Nanobody variants against the RYK WIF domain

A glutamine on a strand of the WIF domain of human tyrosine-protein kinase RYK sat at the center of this site, touched by both CDR1 and CDR3 of the starting nanobody. Every structure and outcome below was computed, with no binding experiment behind it.

Target sequence: LYLSEDEVRRLIGLDAELYYVRNDLISHYALSFSLLVPSETNFLHFTWHAKSKVEYKLGFQVDNVLAMDMPQVNISVQGEVPRTLSVFRVELSCTGKVDSEVMILMQLNLTVNSSKNFTVLNFKRRKMC

Starting nanobody: QVQLVESGGGLVQPGGSLRLSCVASGFSISGGFGVQVGWFRQAPGKEREGLSLISGGNDGTTSYSDSVKGRFTISRDNAKNTVYLQMNSLKPEDTAVYYCVAFDNDFFSNYKYWGQGTQVTVSS

Predicted complex (target, then binder):
């Protein structure tokens, strides 16, 4: 699970990929970032795949529903992580009724193939509305 | 069972003030990040308009629509589980039914609750 070079450039201004999970290792440092999403940026793109069967559940919280609609995704909110490298998109739509910075929390719950073990990944974004 | 009960509506002269109250039961108005409580209104023949919200958690961040910013103030009393709307400098265009609204969102469930509404009339 990572942000592509284009996505990192758009959000942070760096020419790099940002990995949250690589080779079964979780970057808690990367997850600690509360990335700013400019007012003109209405879509976030995450790149992912799994080498084995991994099930996911995706959910959101926001702190101001007057300023922004609940985030929407172009994938099912639960299912199996793709076995091939894939991108999913998160839509962040301001209502236009209130100007505010909106804190967005995204939670990704992962269950590995044959295990009762599950991993919870929390992502923070600050959307300018 | 979640309930929101508004009070404090009535008739007032232009330039006057009113204070609305919303007593919540069945959930905590300070219950965390995904909880927001506030006020919407609907004037006759108009769409429902969001006015103000106060977020859950200890800081209680407030937001206002442009139509009421500077005239209306949202506040809460967590011990009474009550949200208030202080309405100052009232205008005839503020005439509407005022609704208390609560959003109770966790990562995987989104709940929205409405009160019954209280009438506010601003007239000479």
């Amino acid at each position: 699970l990572y942000l592509s070079e284009d996505e990192v450039r758009r959000l942070i201004g760096l020419d790099a990929e940002l990995y949250y999970v690589r080779n079964d290792l979780i970057s808690h440092y990367a997850l600690s970032f509360s990335l700013l999403v400019p007012s003109e940026t209405n879509f976030l793109h995450f790149t992912w795949h799994a080498k084995s069967k991994v099930e996911y559940k995706l959910g959101f919280q926001v702190d101001n529903v007057l300023a922004m609609d609940m985030p929407q995704v172009n994938i099912s909110v639960q299912g199996e992580v793709p076995r091939t490298l894939s991108v999913f998109r998160v839509e962040l739509s301001c209502t236009g009724k209130v100007d505010s910075e909106v804190m967005i929390l995204m939670q990704l719950n992962l269950t590995v193939n044959s295990s009762k073990n599950f991993t919870v990944l929390n992502f923070k974004r600050r959307k300018m509305c | 069972q979640v309930q929101l009960v508004e009070s404090g509506g009535g008739l007032v002269q232009p330039g006057g003030s009113l204070r609305l109250s919303c007593v919540a039961s069945g959930f905590s108005i300070s219950g965390g990040f995904g909880v927001q409580v506030g006020w919407f209104r609907q004037a006759p023949g108009k769409e429902r308009e969001g006015l103000s919200l106060i977020s859950g958690g200890n800081d209680g961040t407030t937001s206002y629509s442009d139509s009421v910013k500077g005239r209306f103030t949202i506040s809460r009393d967590n011990a009474k589980n009550t949200v208030y709307l202080q309405m100052n400098s009232l205008k005839p265009e503020d005439t509407a039914v005022y609704y208390c609204v609560a959003f109770d969102n966790d990562f995987f469930s989104n709940y929205k609750y409405w009160g019954q509404g209280t009438q506010v009339t601003v007239s000479s």

Numbering is sequential along each chain and follows no antibody scheme. The central glutamine was target Q61. In the binder's CDR1, F33 rested against target Q61, V62, D63, M103 and L105, while Q36 hydrogen-bonded to the backbone of target V62, N64 and V65. In CDR3, the backbones of N105 and F107 bonded to target Q61 and F60 respectively, and the rings of F107 and F108 lay across the target's strands. Binder F40, L53 and F103 covered the target's loop residues V65 and L66.

Each step was made on the best design so far, called the reference, and compared with it.

Step 1. When S55R/N105Q/F108Y was introduced, the complex was predicted to be tighter. In CDR2, S55 had only grazed target D63, whereas arginine formed a salt bridge with it. In CDR3, the longer Q105 kept the bond to target Q61, lay against Q61 and M70, and reached the V62 backbone with a hydrogen bond. Binder Y108 traded packing on target Q107 and N109 for a hydrogen bond to Q107. The added polar contacts plausibly helped, though no single edit could be credited. All three were carried forward.

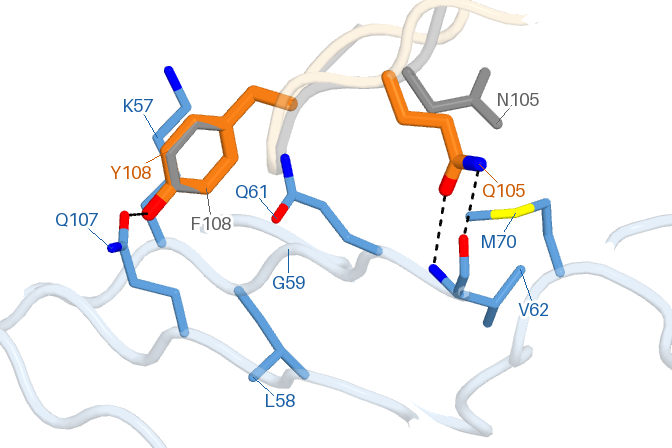
F108Y and N105Q near target K57, Q61, V62, M70 and Q107, with old side chains gray, new ones orange and target residues blue. These views use one predicted model apiece and draw its polar contacts as dashes; only those that persist from model to model count as bonds in the text.

Step 2. Q105T in the binder left predicted binding about as it was. Threonine no longer leaned on target Q61, but kept the hydrogen bonds to Q61 and the V62 backbone and still touched M70. Its hydroxyl apparently could stand in for the glutamine amide. The reference kept Q105.

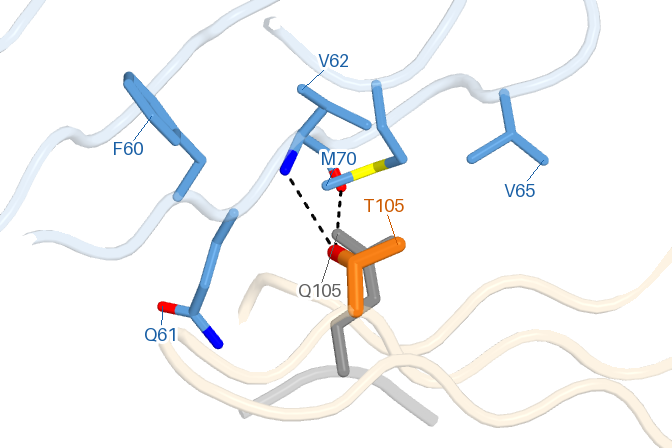
Q105T beside target F60, Q61, V62, V65 and M70.

Step 3. If G34T/Q105V went ahead, the reference was expected to remain the better binder. In CDR1, T34 only brushed target Q61, as glycine had. Valine at binder position 105 is shaped like threonine but has no hydroxyl, and the bond to the target V62 backbone disappeared. Binder F33 also lost contact with target V62, and binder Q36 its bond to target N64. The missing hydrogen bonds were a likely cost, but either edit could have contributed. Neither was kept.

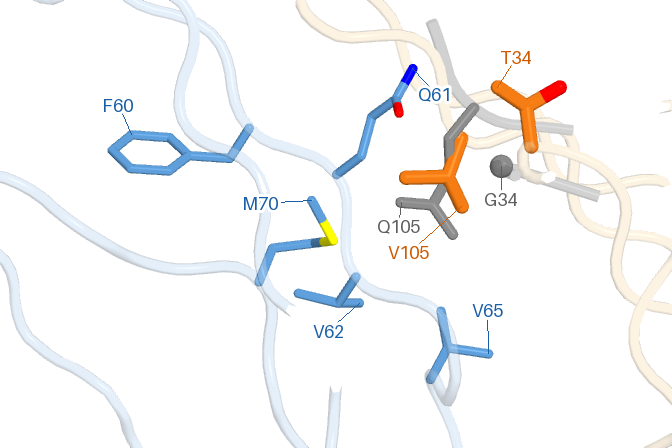
Q105V and G34T with target Q61, V62 and M70.

Step 4. Here is what R55T did to this binder: it kept predicted affinity roughly unchanged. Threonine still touched target D63 but, being neutral, could not form the salt bridge. That charge pair therefore seemed to be worth little, as is common where water competes for both partners. R55 stayed in the reference.

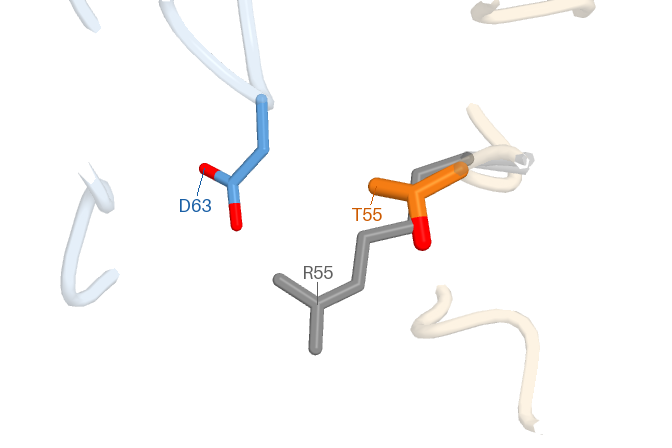
R55T next to target D63.

Step 5. The prediction for G32Y/R55S/Q105N was weaker binding. In CDR1, Y32 gained a contact with target Q61 that glycine had lacked. Binder S55 touched target D63 without a salt bridge, and the shorter N105 lost both its packing against target Q61 and its bond to the V62 backbone. Since the salt bridge had looked dispensable in step 4, position 105 was a likelier cause, although the tyrosine could not be cleared. The variant was dropped.

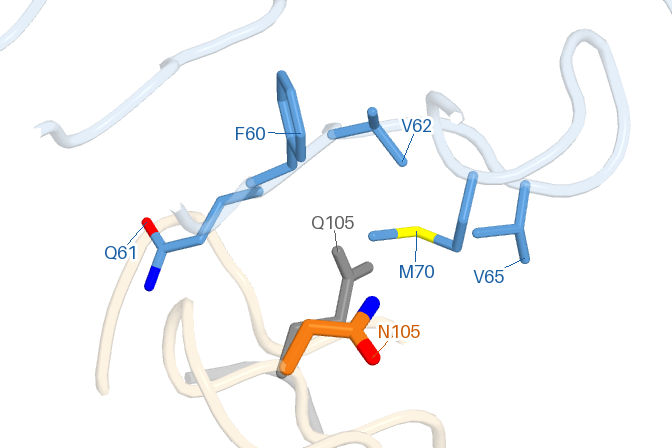
Q105N among target F60, Q61, V62, V65 and M70.

Step 6. When D104L was introduced, the modelled complex was tighter. Neither aspartate nor leucine at this CDR3 position made a lasting contact with the target, so the contacts did not explain the gain. Replacing a charge with a hydrophobic side chain may have helped the loop settle in its bound shape. L104 entered the reference.

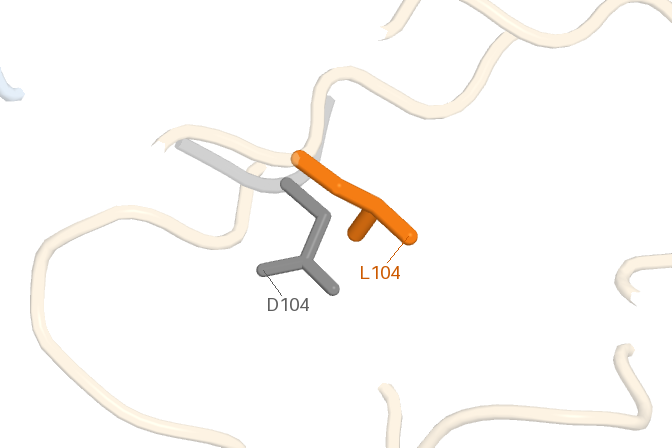
D104L, with no target residue close enough to be drawn.

Step 7. V35T/D106E/Y108F in the binder made little difference to computed binding. Position 35 in CDR1 stayed off the target, and E106 in CDR3 skimmed target F60 and Q61 just as aspartate had. Binder F108 replaced the hydrogen bond to target Q107 with packing against Q107 and N109. Some packing on target D63, M70 and M106 lapsed elsewhere. These conservative exchanges seemed tolerable as a set, and the reference was unchanged.

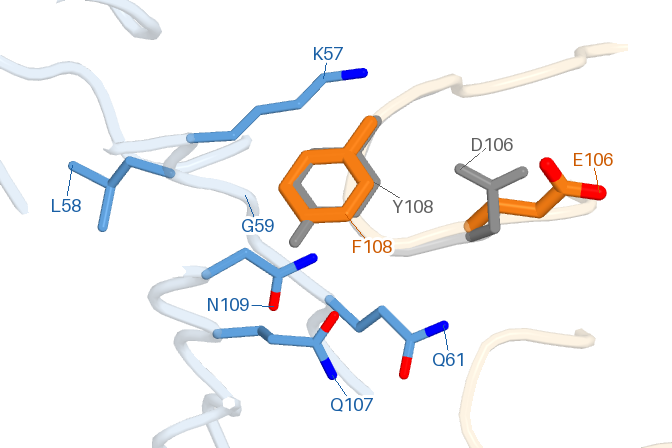
Y108F and D106E with target K57, L58, G59, Q61, Q107 and N109.

Step 8. With Q105N/N110Y in place, the variant was predicted to fall behind the reference. In CDR3, Y110 lay against target M70, as asparagine had. Binder N105 bonded to the backbone of target F60 instead of V62 and lost touch with M70. The F60 bond may have been a poor substitute, though the bulkier residue at 110 could also have mattered. Both edits were set aside.

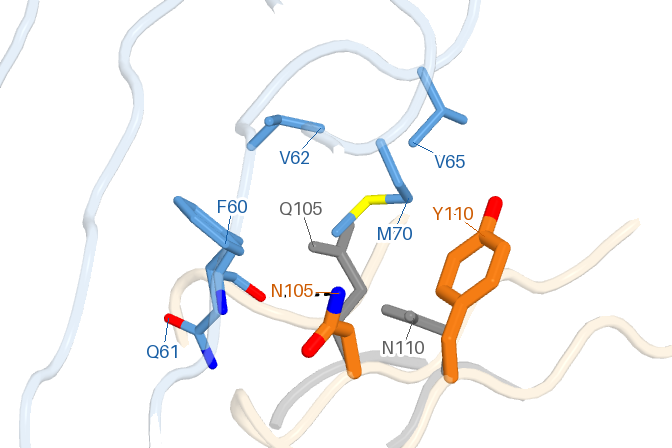
Q105N and N110Y near target F60, V62, V65 and M70.

Step 9. What G31S/Q36N/N110S did to this binder was lower its predicted affinity. Binder Q36 had bonded to the backbone of target V62, N64 and V65, but asparagine, one methylene shorter, reached only V65. Binder S110 let go of target M70, and position 31 in CDR1 made no steady contact before or after. The looser hold on the target loop was the most plausible cause. Nothing was carried forward.

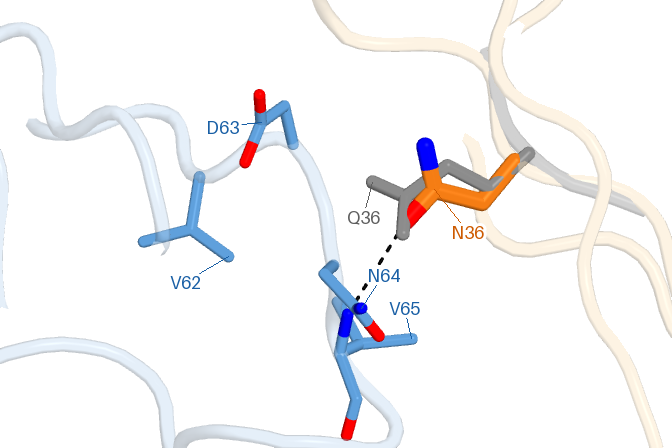
Q36N facing target V62, D63, N64 and V65.

Step 10. The computed verdict on R55S/Q105N/Y108F was that it weakened binding. This undid step 1 while retaining L104. Binder S55 lost target D63, N105 kept only its backbone bond to target Q61, and F108 stayed on target K57, L58 and G59 without the bond to Q107. The result supported the value of those polar contacts as a group, again without separating them. The reference stood.

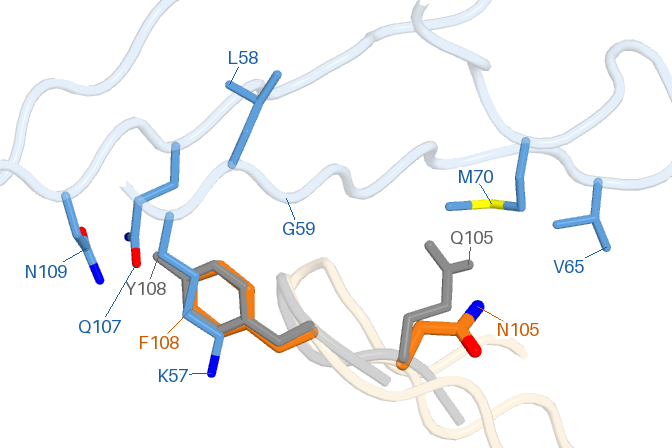
Y108F and Q105N with target K57, L58, G59, M70 and Q107.

Step 11. When Q36N/Q105S was introduced, the predicted complex was far weaker. Binder N36 lost the glutamine's hydrogen bonds and hardly reached target V62, D63 and N64. Binder S105 retained only its backbone bond to target Q61. Both glutamines had bonded to the backbone of target V62, so shortening them together probably left that stretch unanchored. The pair was discarded.

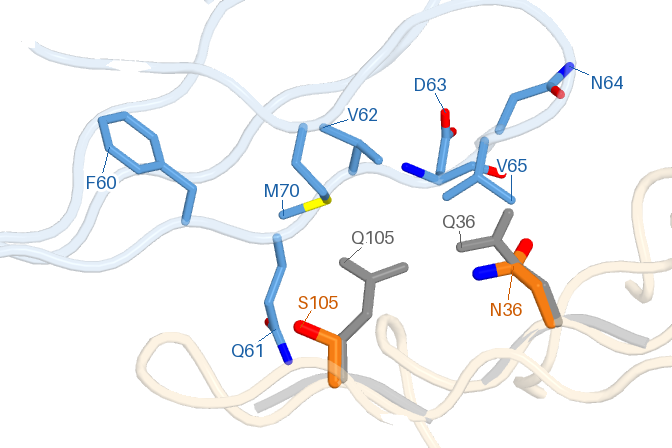
Q105S and Q36N around target F60 through V65 and M70.

Step 12. T61R/N110L in the binder strengthened predicted binding. In CDR2, T61 had made no steady contact, and arginine came only to the edge of target E101. Binder position 110 switched from target M70 to V65, pairing leucine with another aliphatic side chain. Elsewhere, binder Y108 gained a hydrogen bond to target N109, while binder Q105 and F107 lost contact with target M70 and M106 respectively. Better cover of V65 or a positive charge near E101 could have accounted for the gain. Both edits joined the reference.

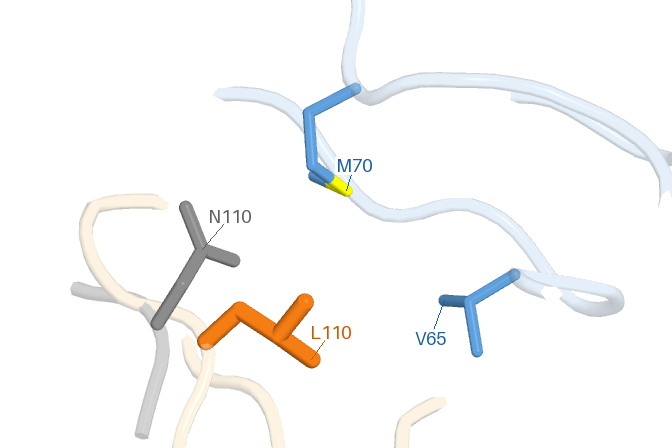
N110L with target V65 and M70.

Step 13. If V35Y/L104D/Q105N went ahead, the reference was predicted to keep its lead. Binder positions 35 and 104 had no steady target contact in either form. N105 here bonded to the backbones of both target F60 and V62 and touched M70, while binder Y108 slipped off target L58. These contacts did not readily explain the decline. Restoring the aspartate removed in step 6 was a reasonable suspect, and none of the edits was adopted.

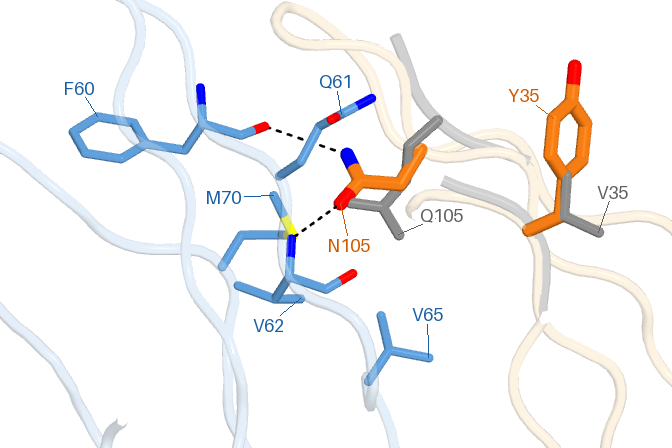
Q105N and V35Y with target F60, Q61, V62 and M70.

Step 14. Here is what Q105N did on its own: it lowered computed affinity. Asparagine kept the contacts with target Q61, but its side-chain bond went to the backbone of F60 instead of V62. Gains elsewhere, including a salt bridge from binder R61 to target D63, did not compensate. This isolated a cost for an edit previously seen only in combinations. Because the short threonine had been tolerated, placement of the polar group seemed to matter more than length itself. Q105 was retained.

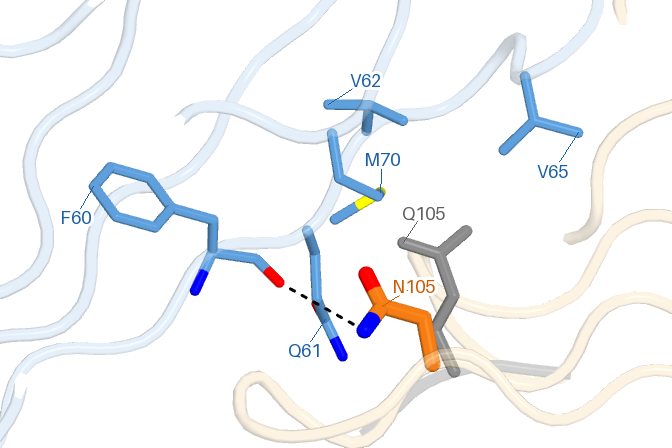
Q105N alongside target F60, Q61, V62, V65 and M70.

Step 15. The prediction for R55S/G56S/Y108F was essentially unchanged binding. Binder S55 still touched target D63 but gave up the salt bridge and a bond to the target E101 backbone, and its CDR2 neighbor at 56 stayed clear of the target. Binder F108 lost the bond to target N109 while remaining on K57, L58 and G59, and binder L110 came away from target V65. Unlike step 10, this variant kept Q105, which suggested that the glutamine mattered more than the arginine or the tyrosine hydroxyl. The reference was not replaced.

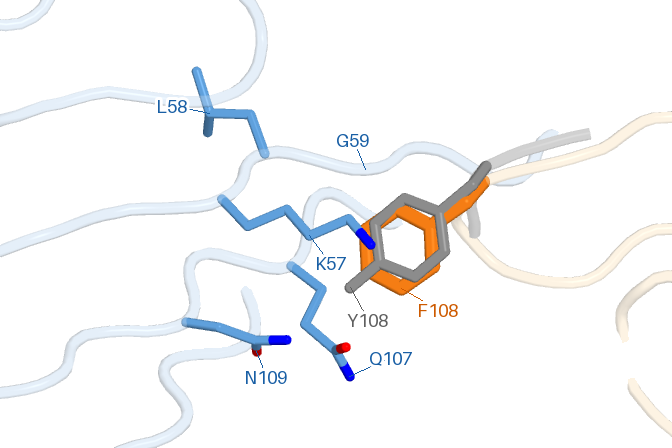
Y108F against target K57, L58, G59, Q107 and N109.

Step 16. When R55Q/D106I was introduced, the modelled complex was much weaker. Binder Q55 held target D63 through a hydrogen bond in place of the salt bridge and lost the E101 bond, while I106 only grazed target Q61. Binder F107 no longer packed against target F60 and Q61, and framework F40 lost target L66. Since R55 had been replaced without clear cost in steps 4 and 15, a disturbance of CDR3 by isoleucine seemed the likelier cause, though neither edit was tested alone. Both were dropped.

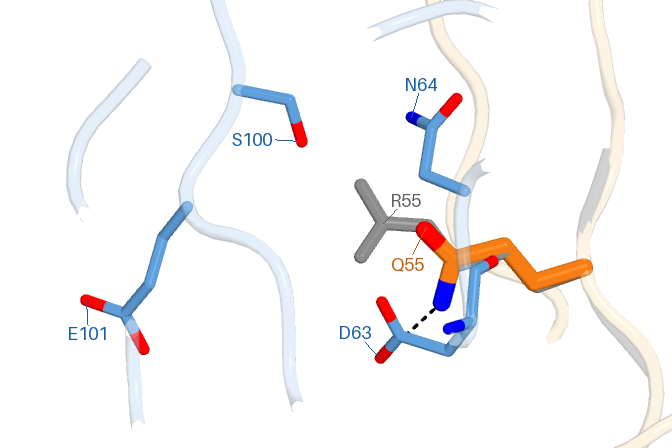
R55Q near target D63, N64, S100 and E101.

Step 17. G34S in the binder left expected binding about level. Serine, like glycine, made only glancing contact with target Q61, and binder Q36 picked up some packing on target V65. CDR1 appeared to have room for a small side chain here but little use for it. The reference kept glycine.

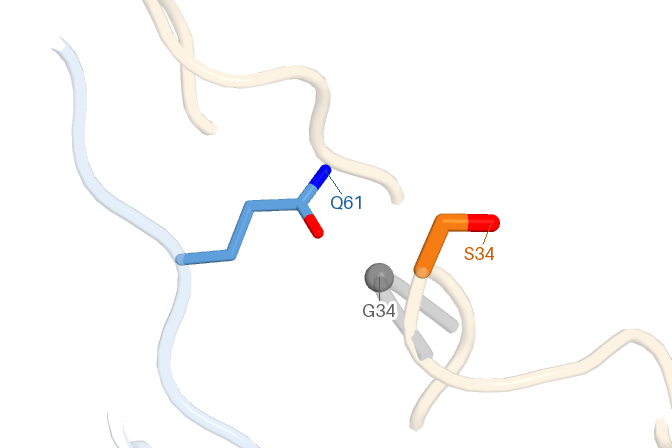
G34S beside target Q61.

The best design overall was the one from step 12, carrying S55R/T61R/D104L/N105Q/F108Y/N110L. It was predicted to bind far better than the start, with moderate confidence in the modelled interface.

Final nanobody: QVQLVESGGGLVQPGGSLRLSCVASGFSISGGFGVQVGWFRQAPGKEREGLSLIRGGNDGRTSYSDSVKGRFTISRDNAKNTVYLQMNSLKPEDTAVYYCVAFLQDFYSLYKYWGQGTQVTVSS

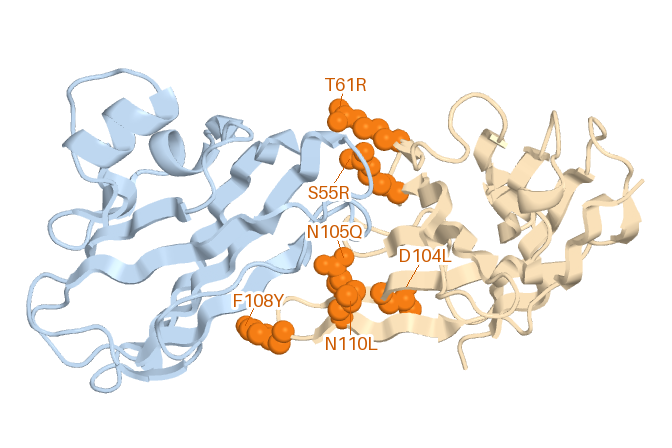
The whole final complex, with the target pale blue, the binder pale orange and the side chains that differ from the start as orange spheres.

The predictions favored a binder that hydrogen-bonded to the target backbone from F60 to V65 and surrounded those bonds with hydrophobic packing. Glutamine suited binder position 36, where it spanned target V62, N64 and V65. Binder position 105 did best with a polar group placed to meet the target V62 backbone, supplied by glutamine or threonine. Aromatic rings at binder 33, 107 and 108 covered the target strands, with either tyrosine or phenylalanine acceptable at 108. Binder F40, L53, F103 and L110 covered target V65 and L66. The roles of binder F33, F40, L53, F103 and F107 rested on contacts alone, since they were never edited.

The predictions also preferred leucine to aspartate at binder 104, despite its lack of target contact, and favored binder R61 and L110 as a pair. The salt bridge from binder 55 to target D63 appeared optional. The clearest thing to avoid was asparagine at binder 105. On the evidence of combined edits, the predictions also disfavored valine or serine there, asparagine at binder 36, and isoleucine in place of the acidic residue at binder 106.